Side-chain swaps in a minibinder against a Pseudomonadota thioredoxin domain-containing protein

Target sequence: MTLKHVAIFAKVVTLTLLLHTTSFARMSDINGKPNELNNYIGKGKWLVVKVWKSDCRVCMNTMRETNSAQRVLPNTWVIGVSLDGNYKVANQTLRRLRVNFKNLVSNVPEFNRYIKRSTKRNISGFPTYMIYNPQGKLKAMQTGSIKPAELRRYILKQQARARHK

Starting minibinder: MFRIFILFDDDDDFEFEYDYDRGRLRFYYRGRYFYFFIRSDDLDEIEREGRRRFRRFEAERRR

The site on this thioredoxin domain-containing protein centers on a strand running from Lys139 to Thr143. The binder's first strand pairs with it through backbone hydrogen bonds from Ile4, Ile6 and Phe8. Nearby lie the target's Thr119, Lys120 and Arg121, while a target helix presents Glu150, Tyr154, Lys157 and Arg161 to the binder's helix. The binder has 63 residues, so every residue numbered above 100 here is the target's. All structures and binding effects come from computation, not experiment.

Trial 1 applies p.Phe5Leu + p.Asp42Ser to the starting design. Phe5, on the binder's first strand, packs against the target's Ala140, Gln142 and Tyr154, and the loop residue Asp42 grazes Glu150. The pair is predicted to improve binding and becomes the best design so far. Leu5 keeps only the Gln142 contact, Ser42 lies lightly against Glu150 and Arg153, and Asp44 now packs on Tyr154. A smaller side chain at 5 may let the helices settle together, or losing an acid near Glu150 may ease repulsion; the two effects cannot be separated.

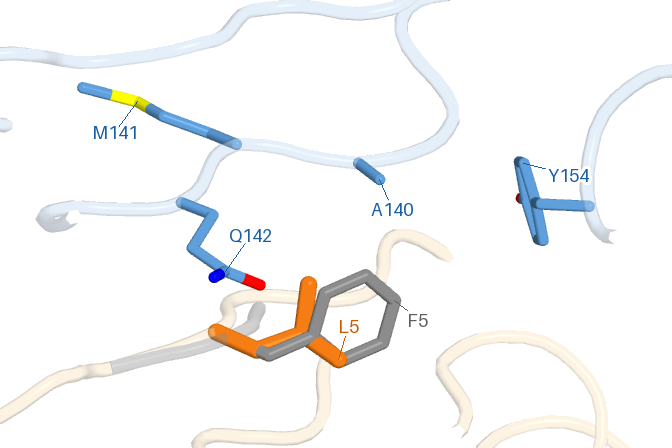
The p.Phe5Leu swap near Ala140, Met141, Gln142 and Tyr154, with the old side chain gray, the new one orange and target residues blue. Dashes in these pictures mark polar contacts in a single prediction; the text goes by what most predictions agree on, which may be fewer bonds.

Trial 2 is p.Leu5Met + p.Ser42Ala. Leu5 rests on Gln142, and Ser42 skims Glu150 and Arg153. The swaps are predicted to impair binding. Met5 still reaches Gln142, but Ala42 no longer touches Arg153, and the Asp44 salt bridge to Arg161 disappears. Methionine's flexibility or the missing serine hydroxyl could have shifted the binder's helix.

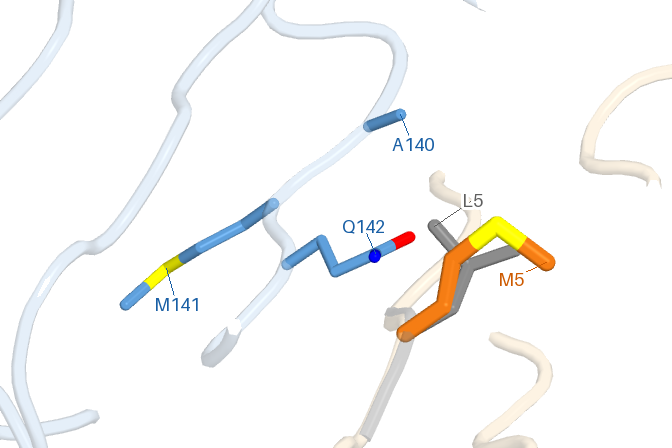
The p.Leu5Met swap beside the target's Ala140, Met141 and Gln142.

Trial 3 combines p.Ile4Leu + p.Asp10Trp. Ile4 makes a backbone hydrogen bond with Thr143, and Asp10, in the loop after the first strand, forms a salt bridge with Lys139. This is predicted to be severely damaging. No reliable binding arrangement emerges. Leucine favors strands less than isoleucine does and tryptophan cannot form the salt bridge, so both ends of the paired strand may suffer.

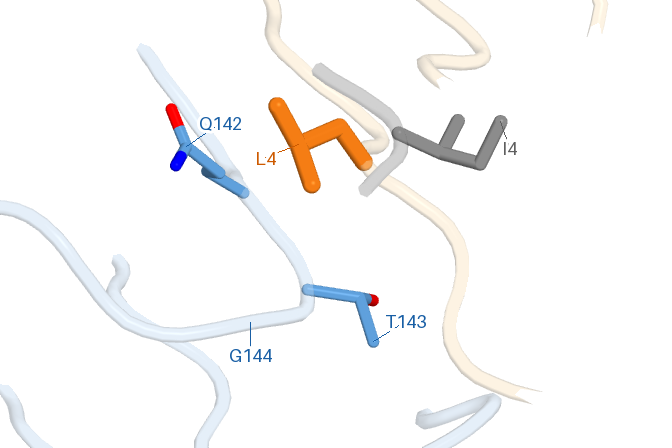
The p.Ile4Leu swap by the target's Gln142, Thr143 and Gly144.

In trial 4, p.Ser42Ala + p.Glu47Ala changes a residue at the fringe of Glu150 and Arg153 and a helix residue that hydrogen-bonds to Gln158. Binding is predicted to be heavily impaired, and the binder's placement becomes uncertain. Ala42 did less harm with a different partner in trial 2, which casts suspicion on losing Glu47, an acid facing a polar, positively charged surface.

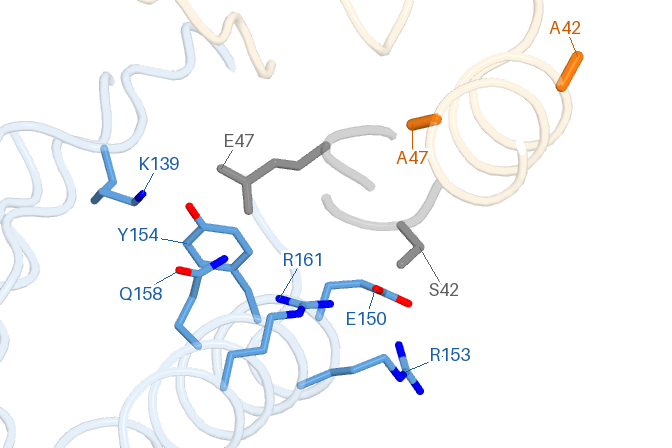
The p.Ser42Ala + p.Glu47Ala variant laid onto the earlier design's pose, with Lys139, Glu150, Arg153, Tyr154, Gln158 and Arg161.

Trial 5 tests p.Leu5Ala + p.Leu43Phe. Leu5 packs against Gln142, and Leu43, on the binder's helix, against Ile146 and Tyr154. Together they are predicted to be very damaging. Ala5 only brushes Met141. Phe43 holds Tyr154 and makes a backbone hydrogen bond to Glu150 but loses Ile146, while Phe8 leaves Met141 and Asp44 leaves Lys157 and Arg161. Alanine may leave a gap that a rigid ring at 43 cannot fill.

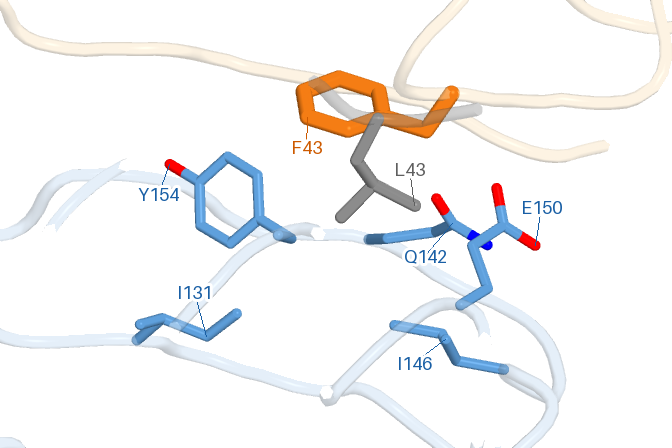
The p.Leu43Phe swap among the target's Ile131, Gln142, Ile146, Glu150 and Tyr154.

Trial 6 makes p.Leu7Glu + p.Arg51Tyr. The strand residue Leu7 has slight contact with Lys139 and Ala140, and the helix residue Arg51 sits near the like-charged Lys139. The result is predicted to impair binding greatly. The complex cannot be modelled with confidence. Leu7 may matter to the binder's own hydrophobic packing, where a charge would be costly, though this pair alone cannot assign the blame.

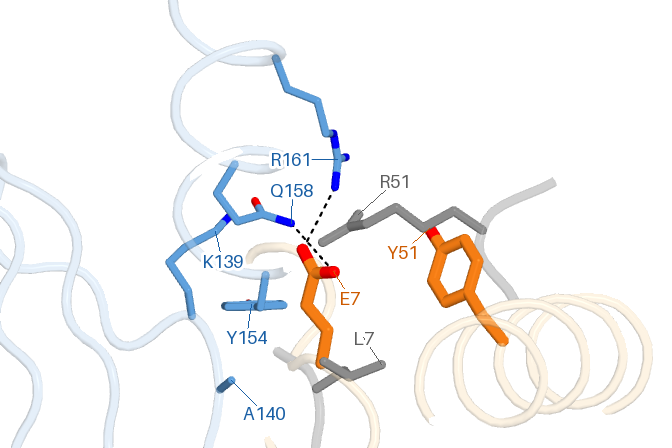
The p.Leu7Glu + p.Arg51Tyr swaps with the target's Lys139, Ala140, Tyr154, Gln158 and Arg161.

Trial 7 introduces p.Leu5Lys + p.Asp44Leu. Leu5 lies on Gln142; Asp44, in the helix, packs against Tyr154 and Lys157 and pairs with the charge of Arg161. These swaps are predicted to be highly damaging, leaving no trustworthy docked structure. Either is a plausible cause, since one puts a charge into a packed position and the other takes an acid away from a basic patch.

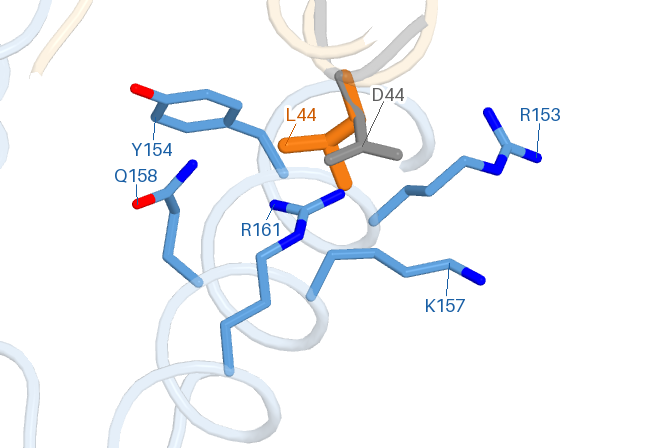
The p.Asp44Leu swap, with the variant laid onto the earlier design's pose, beside Arg153, Tyr154, Lys157, Gln158 and Arg161.

For trial 8 the swaps are p.Tyr20Lys + p.Arg48Ser. The loop residue Tyr20 packs on Gln142 and hydrogen-bonds to it, and the helix residue Arg48 leans on Arg161 despite their shared charge. Predicted binding is sharply impaired. Lys20 finds no lasting contact, Ser48 hydrogen-bonds to Lys157, and packing is lost between Phe8 and Met141, Leu43 and Ile146, and Asp44 and Tyr154. Relieving the charge conflict at 48 is not enough, perhaps because Tyr20 no longer covers Gln142.

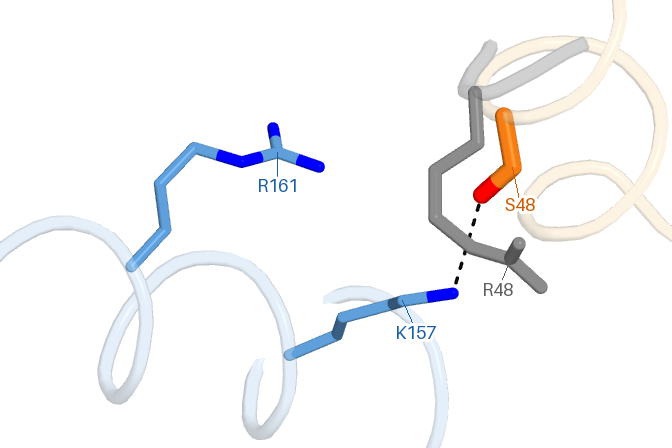
The p.Arg48Ser swap facing the target's Lys157 and Arg161.

Trial 9 is p.Ile4Phe + p.Arg48Lys, altering the residue backbone-bonded to Thr143 and the one resting on Arg161. The combination is predicted to be strongly damaging. Phe4 keeps the backbone bond, Lys48 scarcely reaches Arg161, and Leu5 and Leu43 lose their hold on Gln142 and Ile146. The larger ring may disturb neighboring packing, while lysine keeps the positive charge without arginine's contact.

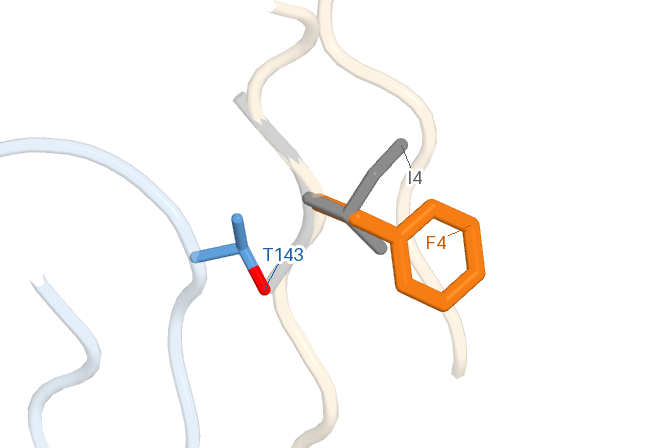
The p.Ile4Phe swap next to the target's Thr143.

Trial 10 pairs p.Leu7Lys + p.Arg48Val. Leu7 grazes Lys139 and Ala140, and Arg48 packs against Arg161. This is predicted to impair binding severely, and no convincing complex forms. Both charges have now fared badly at position 7, consistent with a need for a nonpolar residue there, although valine is also a poor helix former and may contribute.

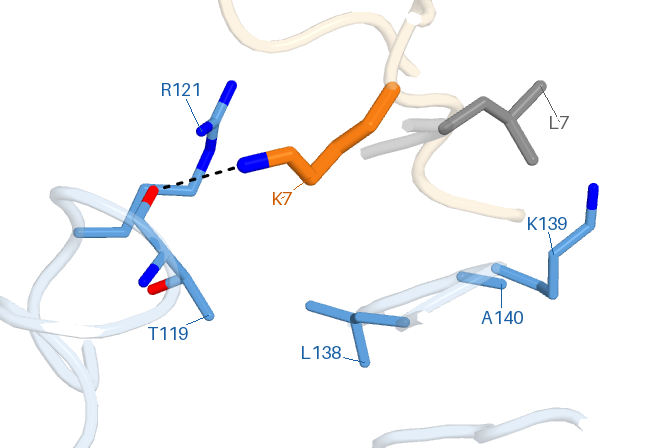
The p.Leu7Lys swap near the target's Thr119, Arg121, Leu138, Lys139 and Ala140.

Trial 11 brings p.Glu15Gln + p.Arg51Tyr. Glu15, on the binder's second strand, forms a salt bridge with Arg121, and Arg51 lies close to Lys139. The pair is predicted to be advantageous and is carried forward as the best design so far. Gln15 hydrogen-bonds to both Arg121 and the backbone of Thr119, whereas Tyr51 has no persistent target contact. Ile6 gains packing on Met141, and Asp9 and Leu43 gain backbone hydrogen bonds to Lys137 and Glu150; the Asp10 salt bridge and Leu43's contact with Ile146 go. The amide's ability to donate as well as accept hydrogen bonds may help, as may removing a positive charge near Lys139. Tyr51's presence here also points to Glu7 as the likelier problem in trial 6.

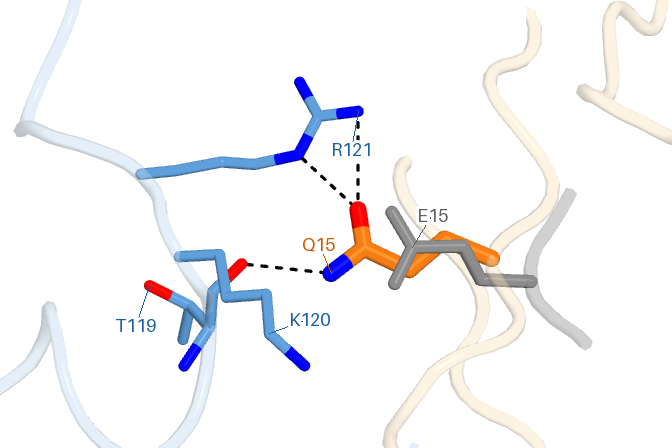
The p.Glu15Gln swap beside the target's Thr119, Lys120 and Arg121.

Trial 12 tests p.Tyr33Thr + p.Leu43Ile. Tyr33, on the fourth strand, has no regular contact with the target; Leu43 packs on Glu150 and Tyr154 and is backbone-bonded to Glu150. The swaps are predicted to be tolerated, with no clear gain, and are not kept. Thr33 stays out of the interface, and Ile43 preserves leucine's contacts while adding Ile146. An aliphatic side chain of the same size seems to fit equally well.

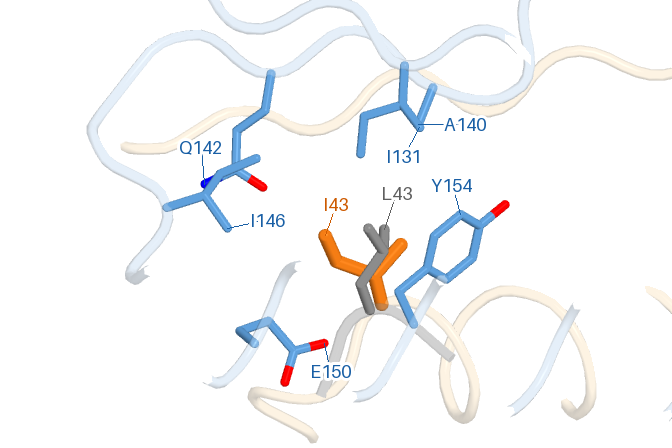
The p.Leu43Ile swap among the target's Ile131, Ala140, Gln142, Ile146, Glu150 and Tyr154.

In trial 13, p.Ile6Val + p.Arg48Asp replaces a strand residue that packs on Arg121 and Met141 and the arginine lying against Arg161. Predicted binding is essentially unchanged, so the best design so far stands. Val6 keeps Arg121 and the backbone bond to Met141 but loses its packing on Met141. Asp48 forms salt bridges with Lys157 and Arg161, while Asp44 switches from Arg161 to Lys157 and Glu47 from Lys139 to Arg161. The new acid may largely reshuffle charge pairs that were already available.

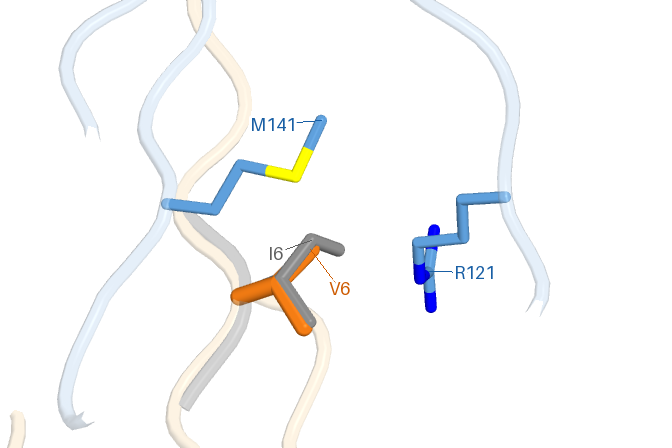
The p.Ile6Val swap with the target's Arg121 and Met141.

Trial 14 combines p.Ile6Val + p.Leu43Ile, at residues that pack on Arg121 and Met141 and on Glu150 and Tyr154, respectively. The effect on binding is predicted to be neutral, and neither swap is retained. Val6 again gives up packing on Met141, and Ile43 again picks up Ile146. Both positions appear to accept a close aliphatic relative.

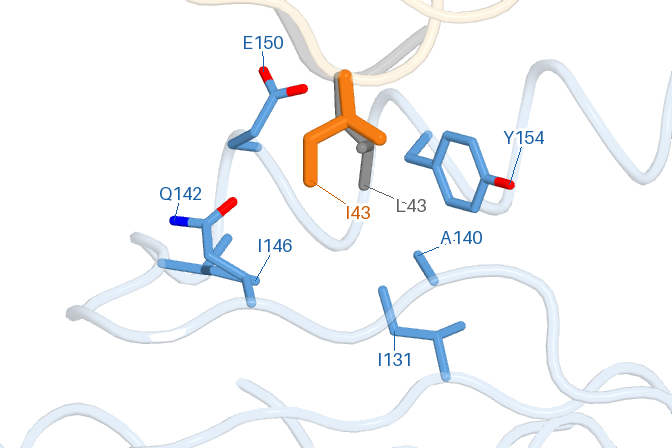
The p.Leu43Ile swap shown with Ile131, Ala140, Gln142, Ile146, Glu150 and Tyr154 of the target.

Trial 15 makes p.Leu7Ile + p.Gly50Ala. Leu7 lightly touches Lys139 and Ala140, and Gly50, in the helix, has no stable target contact. The pair is predicted to be tolerated without displacing the best design so far. Ile7 brushes only Lys139, Ala50 stays off the target, and Asp13 gains packing on Lys120. Set beside the glutamate and lysine variants, this suggests that position 7 needs hydrophobic character more than an exact shape.

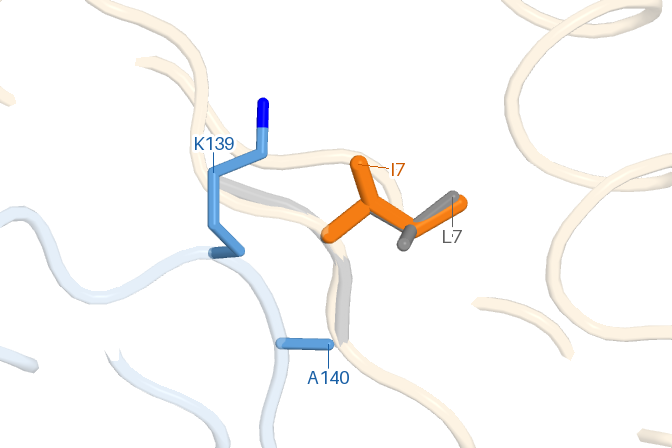
The p.Leu7Ile swap by the target's Lys139 and Ala140.

Trial 16 applies p.Arg3Glu + p.Asp44Glu. Arg3, just before the first strand, skims Gln142 through Ser145; Asp44 packs on Tyr154 and Lys157 and forms a salt bridge with Arg161. The swaps are predicted to be damaging and are dropped. Glu3 loses the light touch on Gln142. Glu44 keeps aspartate's contacts and adds a salt bridge to Arg153 and a backbone hydrogen bond to Glu150, while Glu47 trades Lys139 for Arg161 and Arg48 stops packing on Arg161. The contacts do not readily explain the decline.

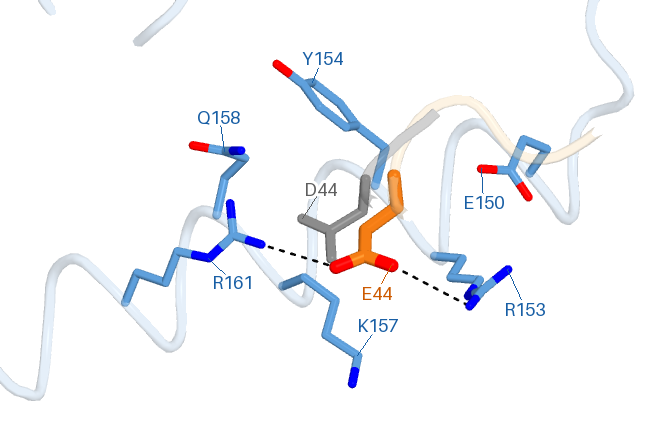
The p.Asp44Glu swap facing the target's Glu150, Arg153, Tyr154, Lys157, Gln158 and Arg161.

Trial 17 is p.Phe2Pro + p.Ile6Val. Phe2, near the binder's N terminus, just reaches Thr143, and Ile6 packs on Arg121 and Met141. Binding is predicted to stay about level, and the swaps are not adopted. Pro2 makes the same marginal contact, and Val6 retains its backbone bond and its packing on Arg121, though not on Met141. The ring at position 2 probably contributes little.

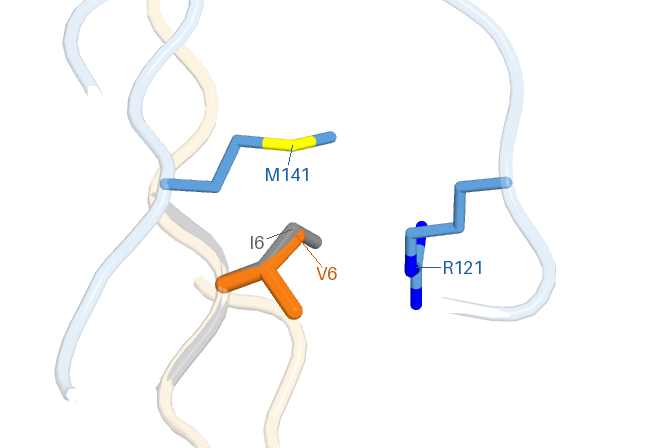
The p.Ile6Val swap next to Arg121 and Met141 of the target.

The overall best is the design from trial 11, carrying p.Phe5Leu + p.Glu15Gln + p.Asp42Ser + p.Arg51Tyr. It is predicted to bind far better than the starting design, and its interface is modelled with confidence.

Final minibinder: MFRILILFDDDDDFQFEYDYDRGRLRFYYRGRYFYFFIRSDSLDEIEREGYRRFRRFEAERRR

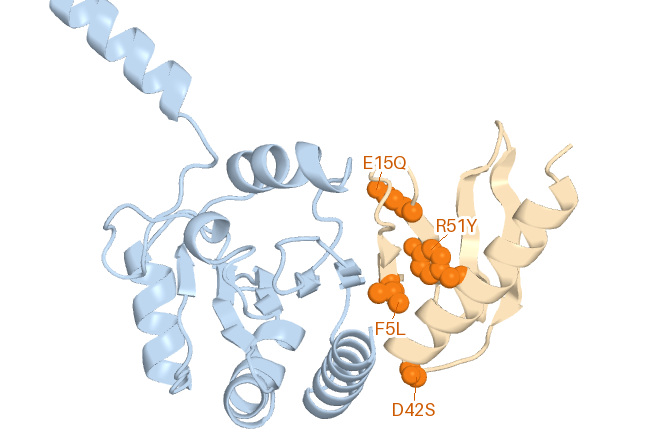
The whole final complex, with the target pale blue, the binder pale orange and side chains that differ from the start as orange spheres.

Against this target, the predictions favor a hydrophobic binder strand whose positions 4, 6 and 8 pair with the backbone of Thr143, Met141 and Lys139. They favor isoleucine at 4, leucine at 5, isoleucine or valine at 6, and leucine or isoleucine at 7. Phe8, never swapped, spreads over Thr119 and Leu138 through Met141. Around this strand, the preferred design has an acidic loop with Asp12 and Asp13 meeting Lys137 and Lys120, Gln15 and Glu17 engaging Arg121, and Tyr20 covering Gln142.

Facing the target's helix, the predictions favor serine at 42, leucine or isoleucine at 43 against Tyr154, and the acids Asp44 and Glu47 toward Arg161, Gln158 and Lys139. Position 48 accepts arginine or aspartate, and the best design has an uncharged residue at 51. They disfavor designs that put a charge at 5 or 7, replace Ile4 or Tyr20, shrink 5 while enlarging 43, or strip the acids from 44 or 47. Because every swap came with a partner, these preferences are inferences from pairs, and extra salt bridges alone are no sign of better predicted binding.